Mutating a nanobody against a SpaA-like prealbumin fold domain-containing protein

The target is a SpaA-like prealbumin fold domain-containing protein from Bacteroidota.

Target sequence: MRKAGFIFLIGLSLASFRTVQLFNTSLTITVRDEVGNTVAGASVKLFETEENYTKETNSIAEGTTDAKGVAKFKKLKPAAYFVLVKKDDKDNAGGGEKIGKLEEGKFNKVTIVIQ

Starting nanobody, numbered sequentially rather than by an antibody scheme: QVQLQESGGGLVQAGGSLRLSCAASERNSRPYIMGWFRQGPGKEREFAAAILVFEGITYYADSVKGRFTISRDNDKNTVYLQMNSLKPDDTAVYYCAATRTFFEGLQYSPEFYSYWGQGTQVTVSS

This is the structural model for those sequences.
């Protein structure tokens, strides 16, 4: 979750600055290989445009999948994104590089298969 | 590249049954979700059923629940649509669809499937 936020800084804001937007949109990406196993250690990058995705420049967020094959992203604009996933010789090219517009205020969950 | 081949369409009387098959012929990859859409005369392409091929979780349009069953044979990389109690309104071209990305909630929308078969006609006569 929520983590909990989050957070960096987040307690509860106690303080400041924390009118950080509870409209913060989150995205959880699970990566699986072509036989259905989750993939740890995969690189996951988000891009706002197809051009940035194709050139692999100006990503707006990056992460690596954990032991359960999951990468989490918080504080995203509720927009569509292009996603690049790589592990060893496998990637998600040709198989759904664009994810739809994220719904603000919800857990957006996506599963991506690499091969 | 994934190629989808549908089979099993045809003409059947109302109340009858048909089974559609969709084989995915990609030797080194498998889609994560496979499903069926249909397009009746003068209508938009609409969702019928889908299955998450690894988990076996299924989704159905309300119009087919209880009459259609989607299933899979992972060894053959094939999904099936068993259609029972067919009605004239089920007349349509049925398209198999697949993709390697599953955004929960978007499985009902054709624009989020990357691979499509050429379609198989199902005609249900009165």
């Amino acid at each position: 979750m929520r983590k909990a936020g989050f957070i960096f800084l987040i307690g509860l804001s106690l303080a400041s600055f924390r009118t950080v937007q509870l409209f913060n949109t989150s995205l959880t990406i699970t990566v699986r290989d072509e036989v259905g196993n989750t993939v740890a250690g995969a690189s996951v990058k988000l891009f706002e445009t197809e051009e940035n995705y194709t050139k692999e420049t100006n990503s707006i967020a990056e992460g690596t999948t954990d032991a359960k094959g999951v990468a989490k992203f918080k504080k995203l604009k509720p927009a569509a994104y292009f996603v690049l996933v790589k592990k060893d010789d496998k990637d998600n090219a040709g198989g759904g590089e664009k994810i739809g517009k994220l719904e603000e205020g919800k857990f957006n969950k996506v599963t991506i298969v690499i091969q | 590249q994934v190629q989808l081949q549908e089979s099993g369409g045809g003409l059947v009387q109302a109340g009858g049954s048909l089974r559609l098959s969709c084989a995915a012929s990609e030797r080194n990859s498998r889609p994560y979700i496979m499903g069926w859409f249909r397009q009746g005369p003068g209508k938009e392409r609409e969702f019928a059923a889908a299955i998450l091929v690894f988990e076996g979780i299924t989704y159905y349009a309300d119009s087919v629940k209880g009459r259609f069953t989607i299933s899979r044979d992972n060894d053959k990389n094939t999904v099936y649509l068993q259609m029972n109690s067919l009605k004239p309104d089920d007349t349509a071209v049925y398209y198999c669809a697949a993709t390697r990305t599953f955004f929960e909630g978007l499985q009902y929308s054709p624009e989020f499937y990357s691979y499509w078969g050429q379609g198989t006609q199902v005609t249900v006569s009165s």

All structures and binding effects here are computed estimates, and none has been tested experimentally.

Round 1 is F103->E, for which predicted binding suffers. In the starting design, this CDR3 phenylalanine rests against target I99, G100, L102, N108 and V110. The glutamate variant cannot be placed reliably, so its contacts are unknown, but a charge probably suits this largely nonpolar patch poorly. The starting design remains the running best.

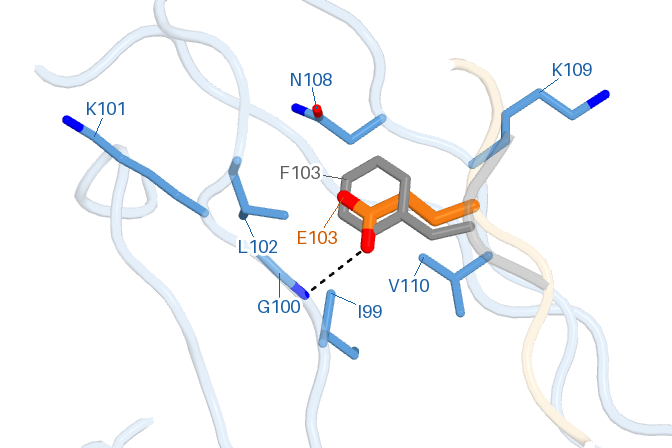
F103->E, with the old side chain in gray, the new one in orange and target residues, including I99, L102 and V110, in blue. Throughout, dashed lines are the polar contacts of just the one model drawn; only those that persist from model to model count as bonds in the text.

In round 2, L106->K is predicted to make the binder far more potent at binding the target. The CDR3 leucine only grazes target G100, whereas lysine lies against target E103 and forms a salt bridge with it. That charge pair likely explains the gain, which comes even though binder R100 stops packing against target V113. K106 is carried forward.

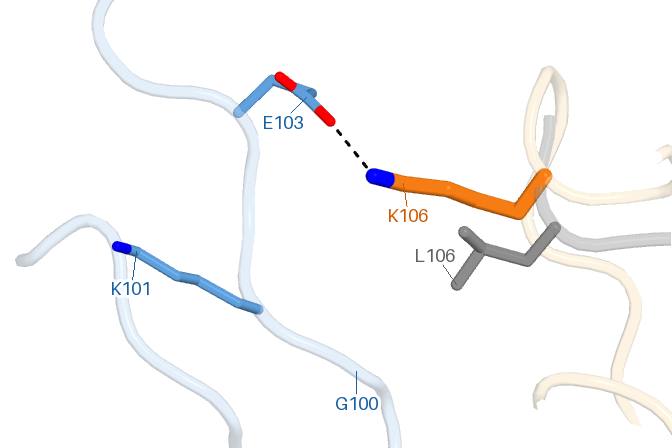
L106->K beside target G100, K101 and E103.

According to the prediction, round 3's R100->K + F102->I variant binds far worse than the running best. Both CDR3 positions keep their backbone pairing with target V113 and T111. However, lysine loses arginine's hydrogen bonds to the backbone of target A93 and G95, and binder F103 loses contact with target N108. Arginine's branched head may be better at reaching several carbonyls, but either mutation could be responsible.

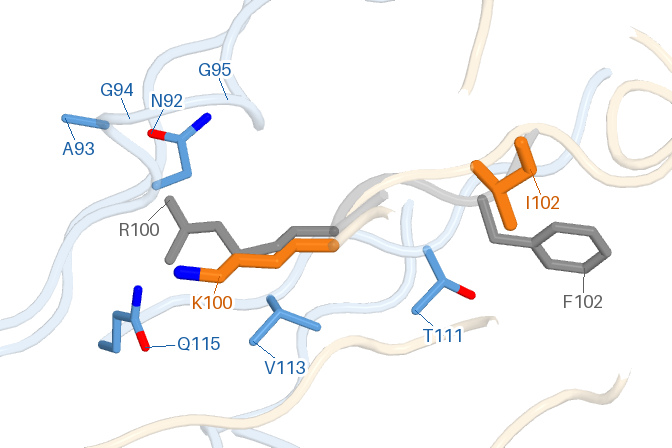
R100->K + F102->I with target A93, G95, T111 and V113.

Round 4 brings F54->L + Y115->R, and predicted binding is essentially unaffected. In CDR2, phenylalanine covers target E34, V35 and G36, while leucine reaches only G36. In CDR3, arginine preserves tyrosine's hydrogen bond to the target G94 backbone. The pair is tolerated but not kept.

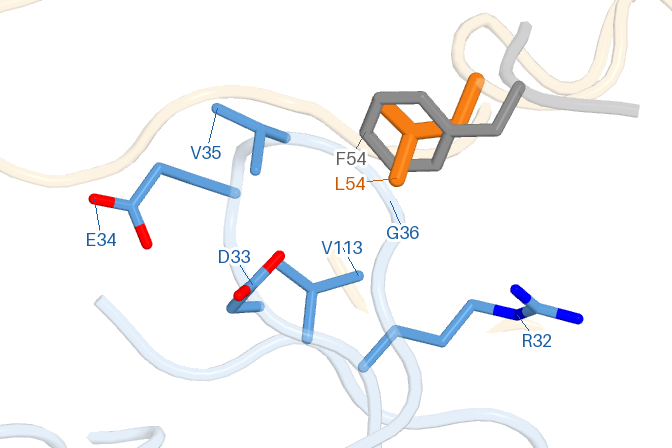
F54->L near target E34, V35 and G36.

In round 5, E104->Y + Y115->F leaves the modeled binding neither stronger nor weaker, and the running best stands. At CDR3 position 104, tyrosine keeps both the backbone hydrogen bond and the packing with target K109. F115 lacks the hydroxyl and loses the bond to target G94, which suggests that this bond is dispensable.

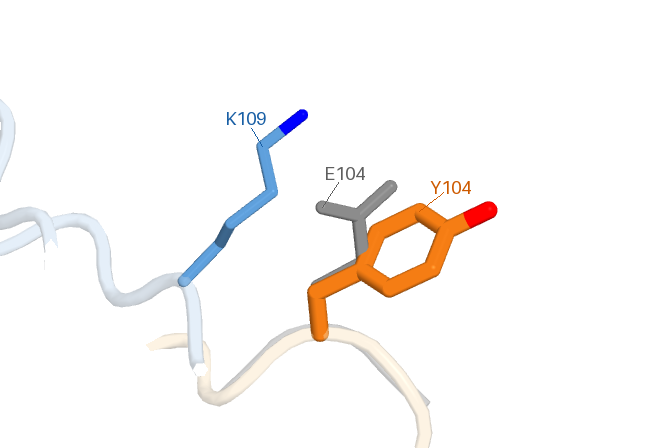
E104->Y next to target K109.

Round 6 repeats F103->E, now alongside K106, and the variant is predicted to bind worse than the running best. Glutamate touches target I99 and V110 and hydrogen bonds to the G100 backbone, but gives up L102 and N108. Binder K106 also loses its salt bridge to target E103. The new polar contact seems a poor trade for the ring's packing.

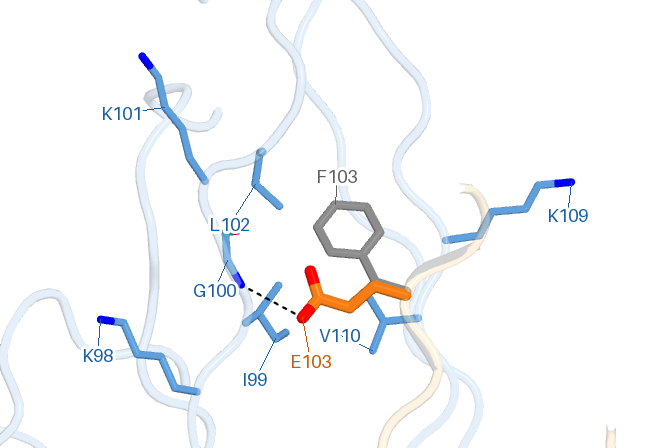
F103->E among target I99, G100, L102 and V110.

With round 7's R30->G + T99->S, predicted binding improves. Binder R30, in CDR1, only brushes target E34 and Q115, and glycine makes no lasting contact. Neither residue at CDR3 position 99 engages the target steadily, and binder N28 loses a backbone hydrogen bond to target Q115. The contacts do not explain the gain. Both mutations join the running best.

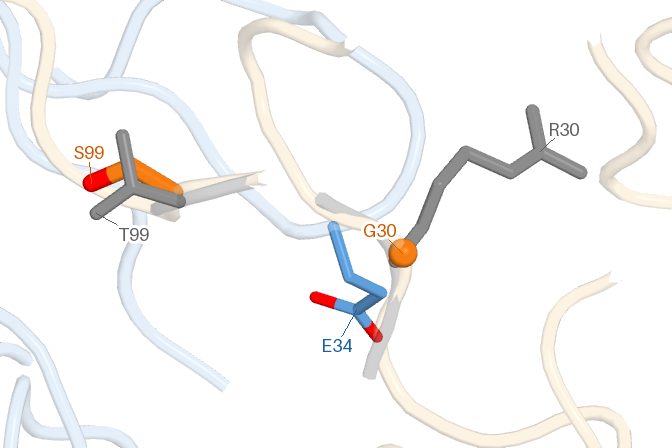
R30->G + T99->S, shown with target E34.

In round 8, E55->T + E104->L renders the binder much less potent in predicted binding. Threonine removes the CDR2 salt bridge to target R32 and puts nothing in its place, while L104 retains the contacts with target K109. Losing hold of target R32 is the likelier cause, although neither mutation is tested alone.

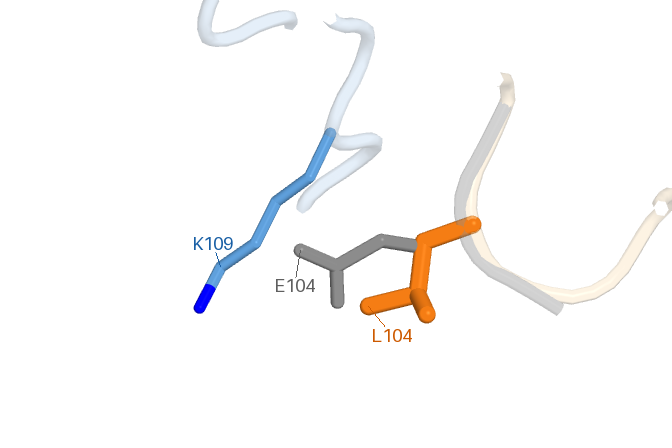
E104->L next to target K109.

By the prediction, round 9's Y32->N + F112->N variant binds much like the running best, and it is not kept. Binder Y32, in CDR1, lies against target R32, T111 and V113. Asparagine keeps the V113 contact and hydrogen bonds to the T111 backbone, while CDR3 position 112 loses a marginal contact with target G100. Elsewhere, binder S29 loses its bond to target Q115, and binder K106 trades its salt bridge for a bond to the target K101 backbone. Gains and losses may cancel.

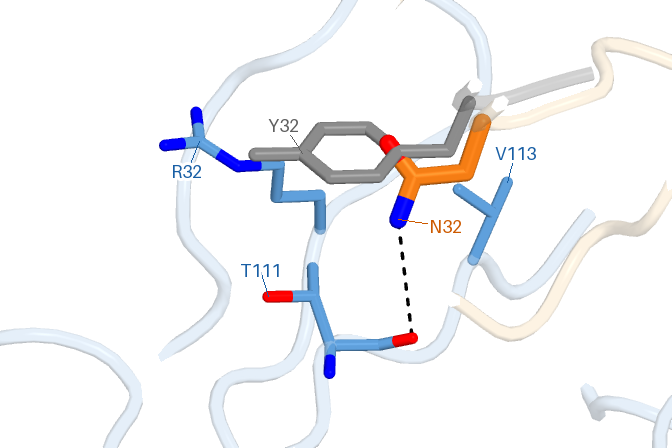
Y32->N with target R32, T111 and V113.

Round 10 is F102->T, and predicted binding suffers badly. The backbone hydrogen bond to target T111 survives, and binder S29 loses its bond to target Q115. That loss also occurs in round 9, so the contacts do not readily explain the drop. A small polar side chain may support this stretch of CDR3 less well.

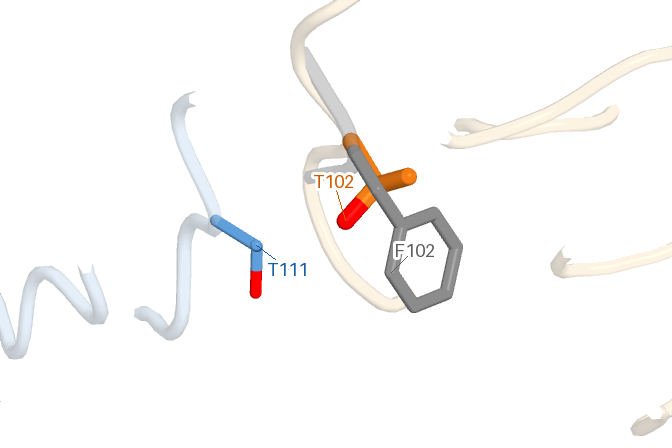
F102->T beside target T111.

In round 11, E104->Q makes the binder neither more nor less potent in the prediction, so E104 stays. Glutamine packs against target K109 and pairs with its backbone just as glutamate does, and binder K106 gains a bond to the target K101 backbone. The negative charge at 104 appears to contribute little, despite the neighboring target lysine.

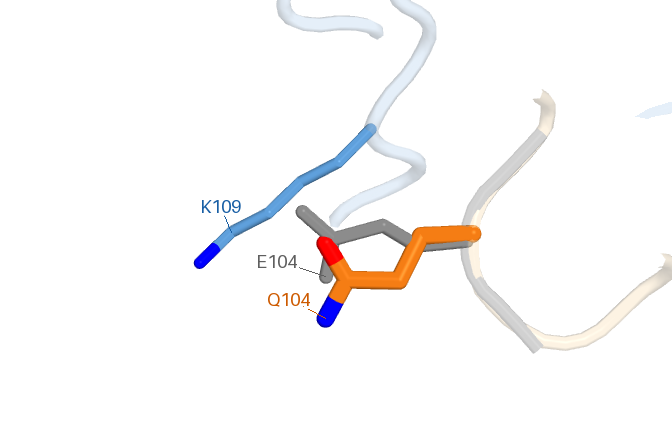
E104->Q next to target K109.

Round 12's E55->D + F112->A variant is predicted to bind better than the running best. The shorter aspartate keeps the salt bridge with target R32, alanine gives up a faint contact with target G100, and binder K106 adds the bond to the target K101 backbone. That bond also appears in round 11 without benefit, so the source of the gain is unclear. Both mutations are carried forward.

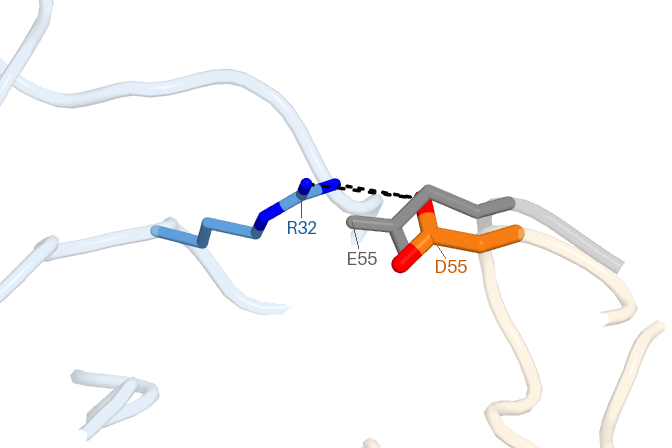
E55->D beside target R32.

For round 13's F102->V + S114->Y, computed binding is about unchanged, and neither is kept. Valine maintains the backbone bond to target T111. In CDR3, S114 only skims target G95 and G96, while tyrosine settles against G94 and G96. Nonpolar valine may suit position 102 better than the similarly shaped threonine, or the new tyrosine packing may offset a cost.

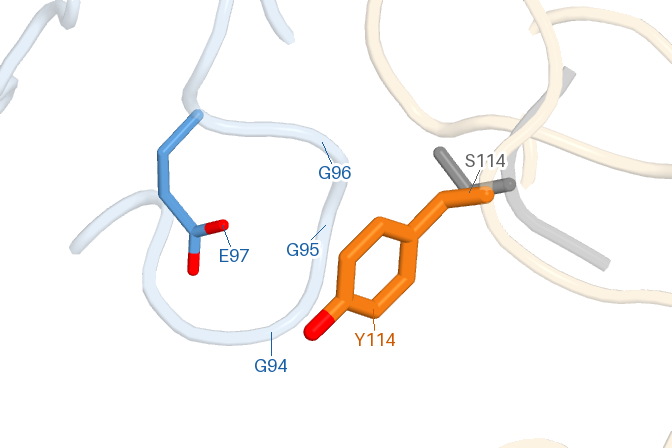
S114->Y along target G94, G95 and G96.

In round 14, F103->M + K106->Y is predicted to weaken binding. Methionine holds target G100 and V110 but misses L102 and N108. Y106 hardly reaches target K101 and E103, losing both the hydrogen bond and the salt bridge. Binder Y32 also loses some packing. Both mutations plausibly contribute, in unknown proportions.

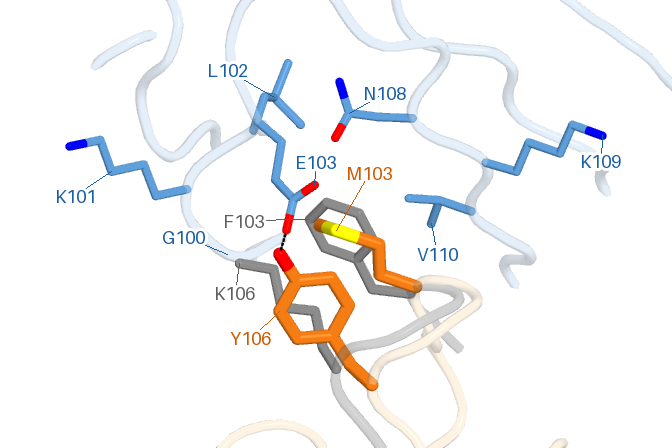
F103->M + K106->Y with target K101, L102, E103 and V110.

According to the prediction, round 15's N28->Y + Y32->R variant binds worse than the running best. CDR1 position 28 stays at the fringe, near target Q115. The new binder arginine still contacts target T111 and V113, but brings a positive charge close to target R32, whose salt bridge with binder D55 disappears. Charge repulsion is a reasonable explanation.

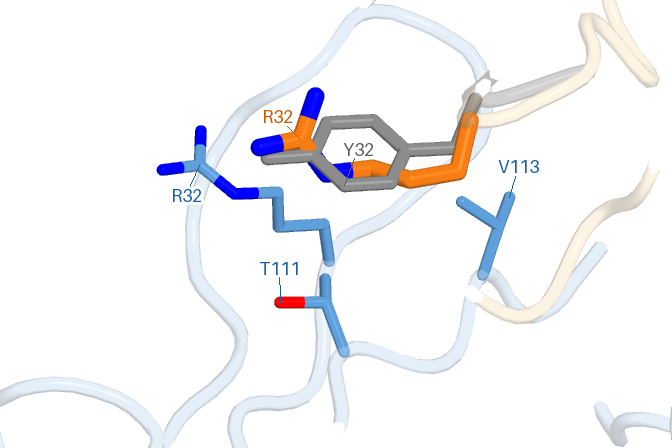
Y32->R with target R32, T111 and V113.

Round 16 is Y115->S, and predicted binding declines. Serine loses the hydrogen bond to target G94 and has no stable contact of its own. Since variants carrying arginine or phenylalanine here hold their ground, side chain bulk probably matters more than the bond itself.

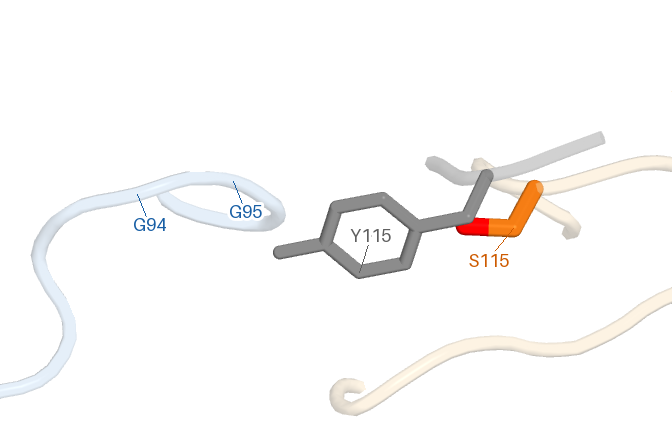
Y115->S near target G94 and G95.

In round 17, T101->S + F103->A lowers the binder's expected binding strength. In CDR3, serine touches target G96 but lacks threonine's hydrogen bond to its backbone. Alanine only grazes target K109 and V110, leaving most of the phenylalanine's patch uncovered. This fits the other results at 103, though S101 may share the blame.

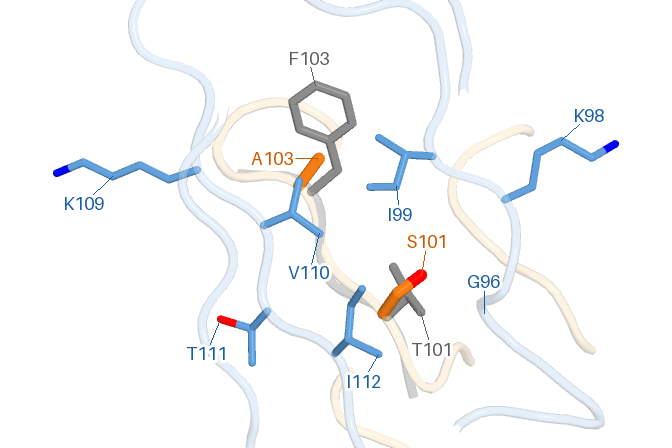
T101->S + F103->A with target G96, K109 and V110.

Round 18's N28->L + D55->W variant is predicted to bind about as well as the running best, and it is not kept. Leucine gives up a slight contact with target Q115. Tryptophan replaces the salt bridge with packing against target R32. An aromatic ring can interact favorably with arginine, which may compensate for the lost charge pair.

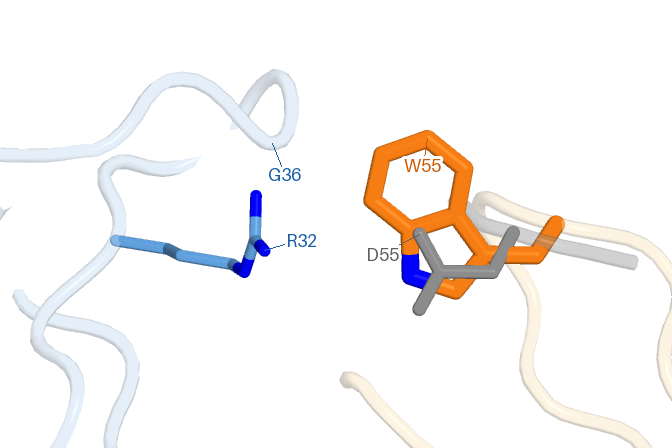
D55->W with target R32 and G36.

The best design overall comes from round 12 and carries R30->G + E55->D + T99->S + L106->K + F112->A. It is predicted to bind far better than the start, and its interface is modeled with confidence.

Final sequence: QVQLQESGGGLVQAGGSLRLSCAASERNSGPYIMGWFRQGPGKEREFAAAILVFDGITYYADSVKGRFTISRDNDKNTVYLQMNSLKPDDTAVYYCAASRTFFEGKQYSPEAYSYWGQGTQVTVSS

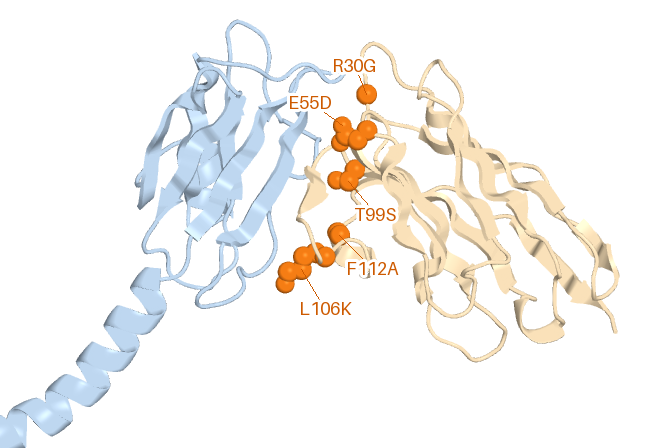
The final complex, with the target in pale blue, the binder in pale orange and side chains that differ from the start as orange spheres.

Against this target, the predictions favor a CDR3 whose backbone at 100, 102 and 104 pairs with target V113, T111 and K109. They favor a large nonpolar ring at 103, covering target L102 and V110, and a lysine at 106 facing target E103, the clearest gain from a single mutation. Binder R100 and T101 bond to the target's glycine-rich loop and are safest retained, along with a bulky residue at 115. F102 is also worth keeping, even though its contact runs through the backbone, whereas 104 needs no charge and 112 needs no ring.

Outside CDR3, Y32 and F54 supply packing but appear more replaceable, and the predictions favor a residue at 55 that engages target R32, either an acid or possibly a large aromatic. They disfavor an acid at binder 103, threonine at 102 and serine at 115. On the weaker evidence of paired mutations, they also argue against shrinking 103, leaving 55 out of contact, or placing a positive charge beside target R32.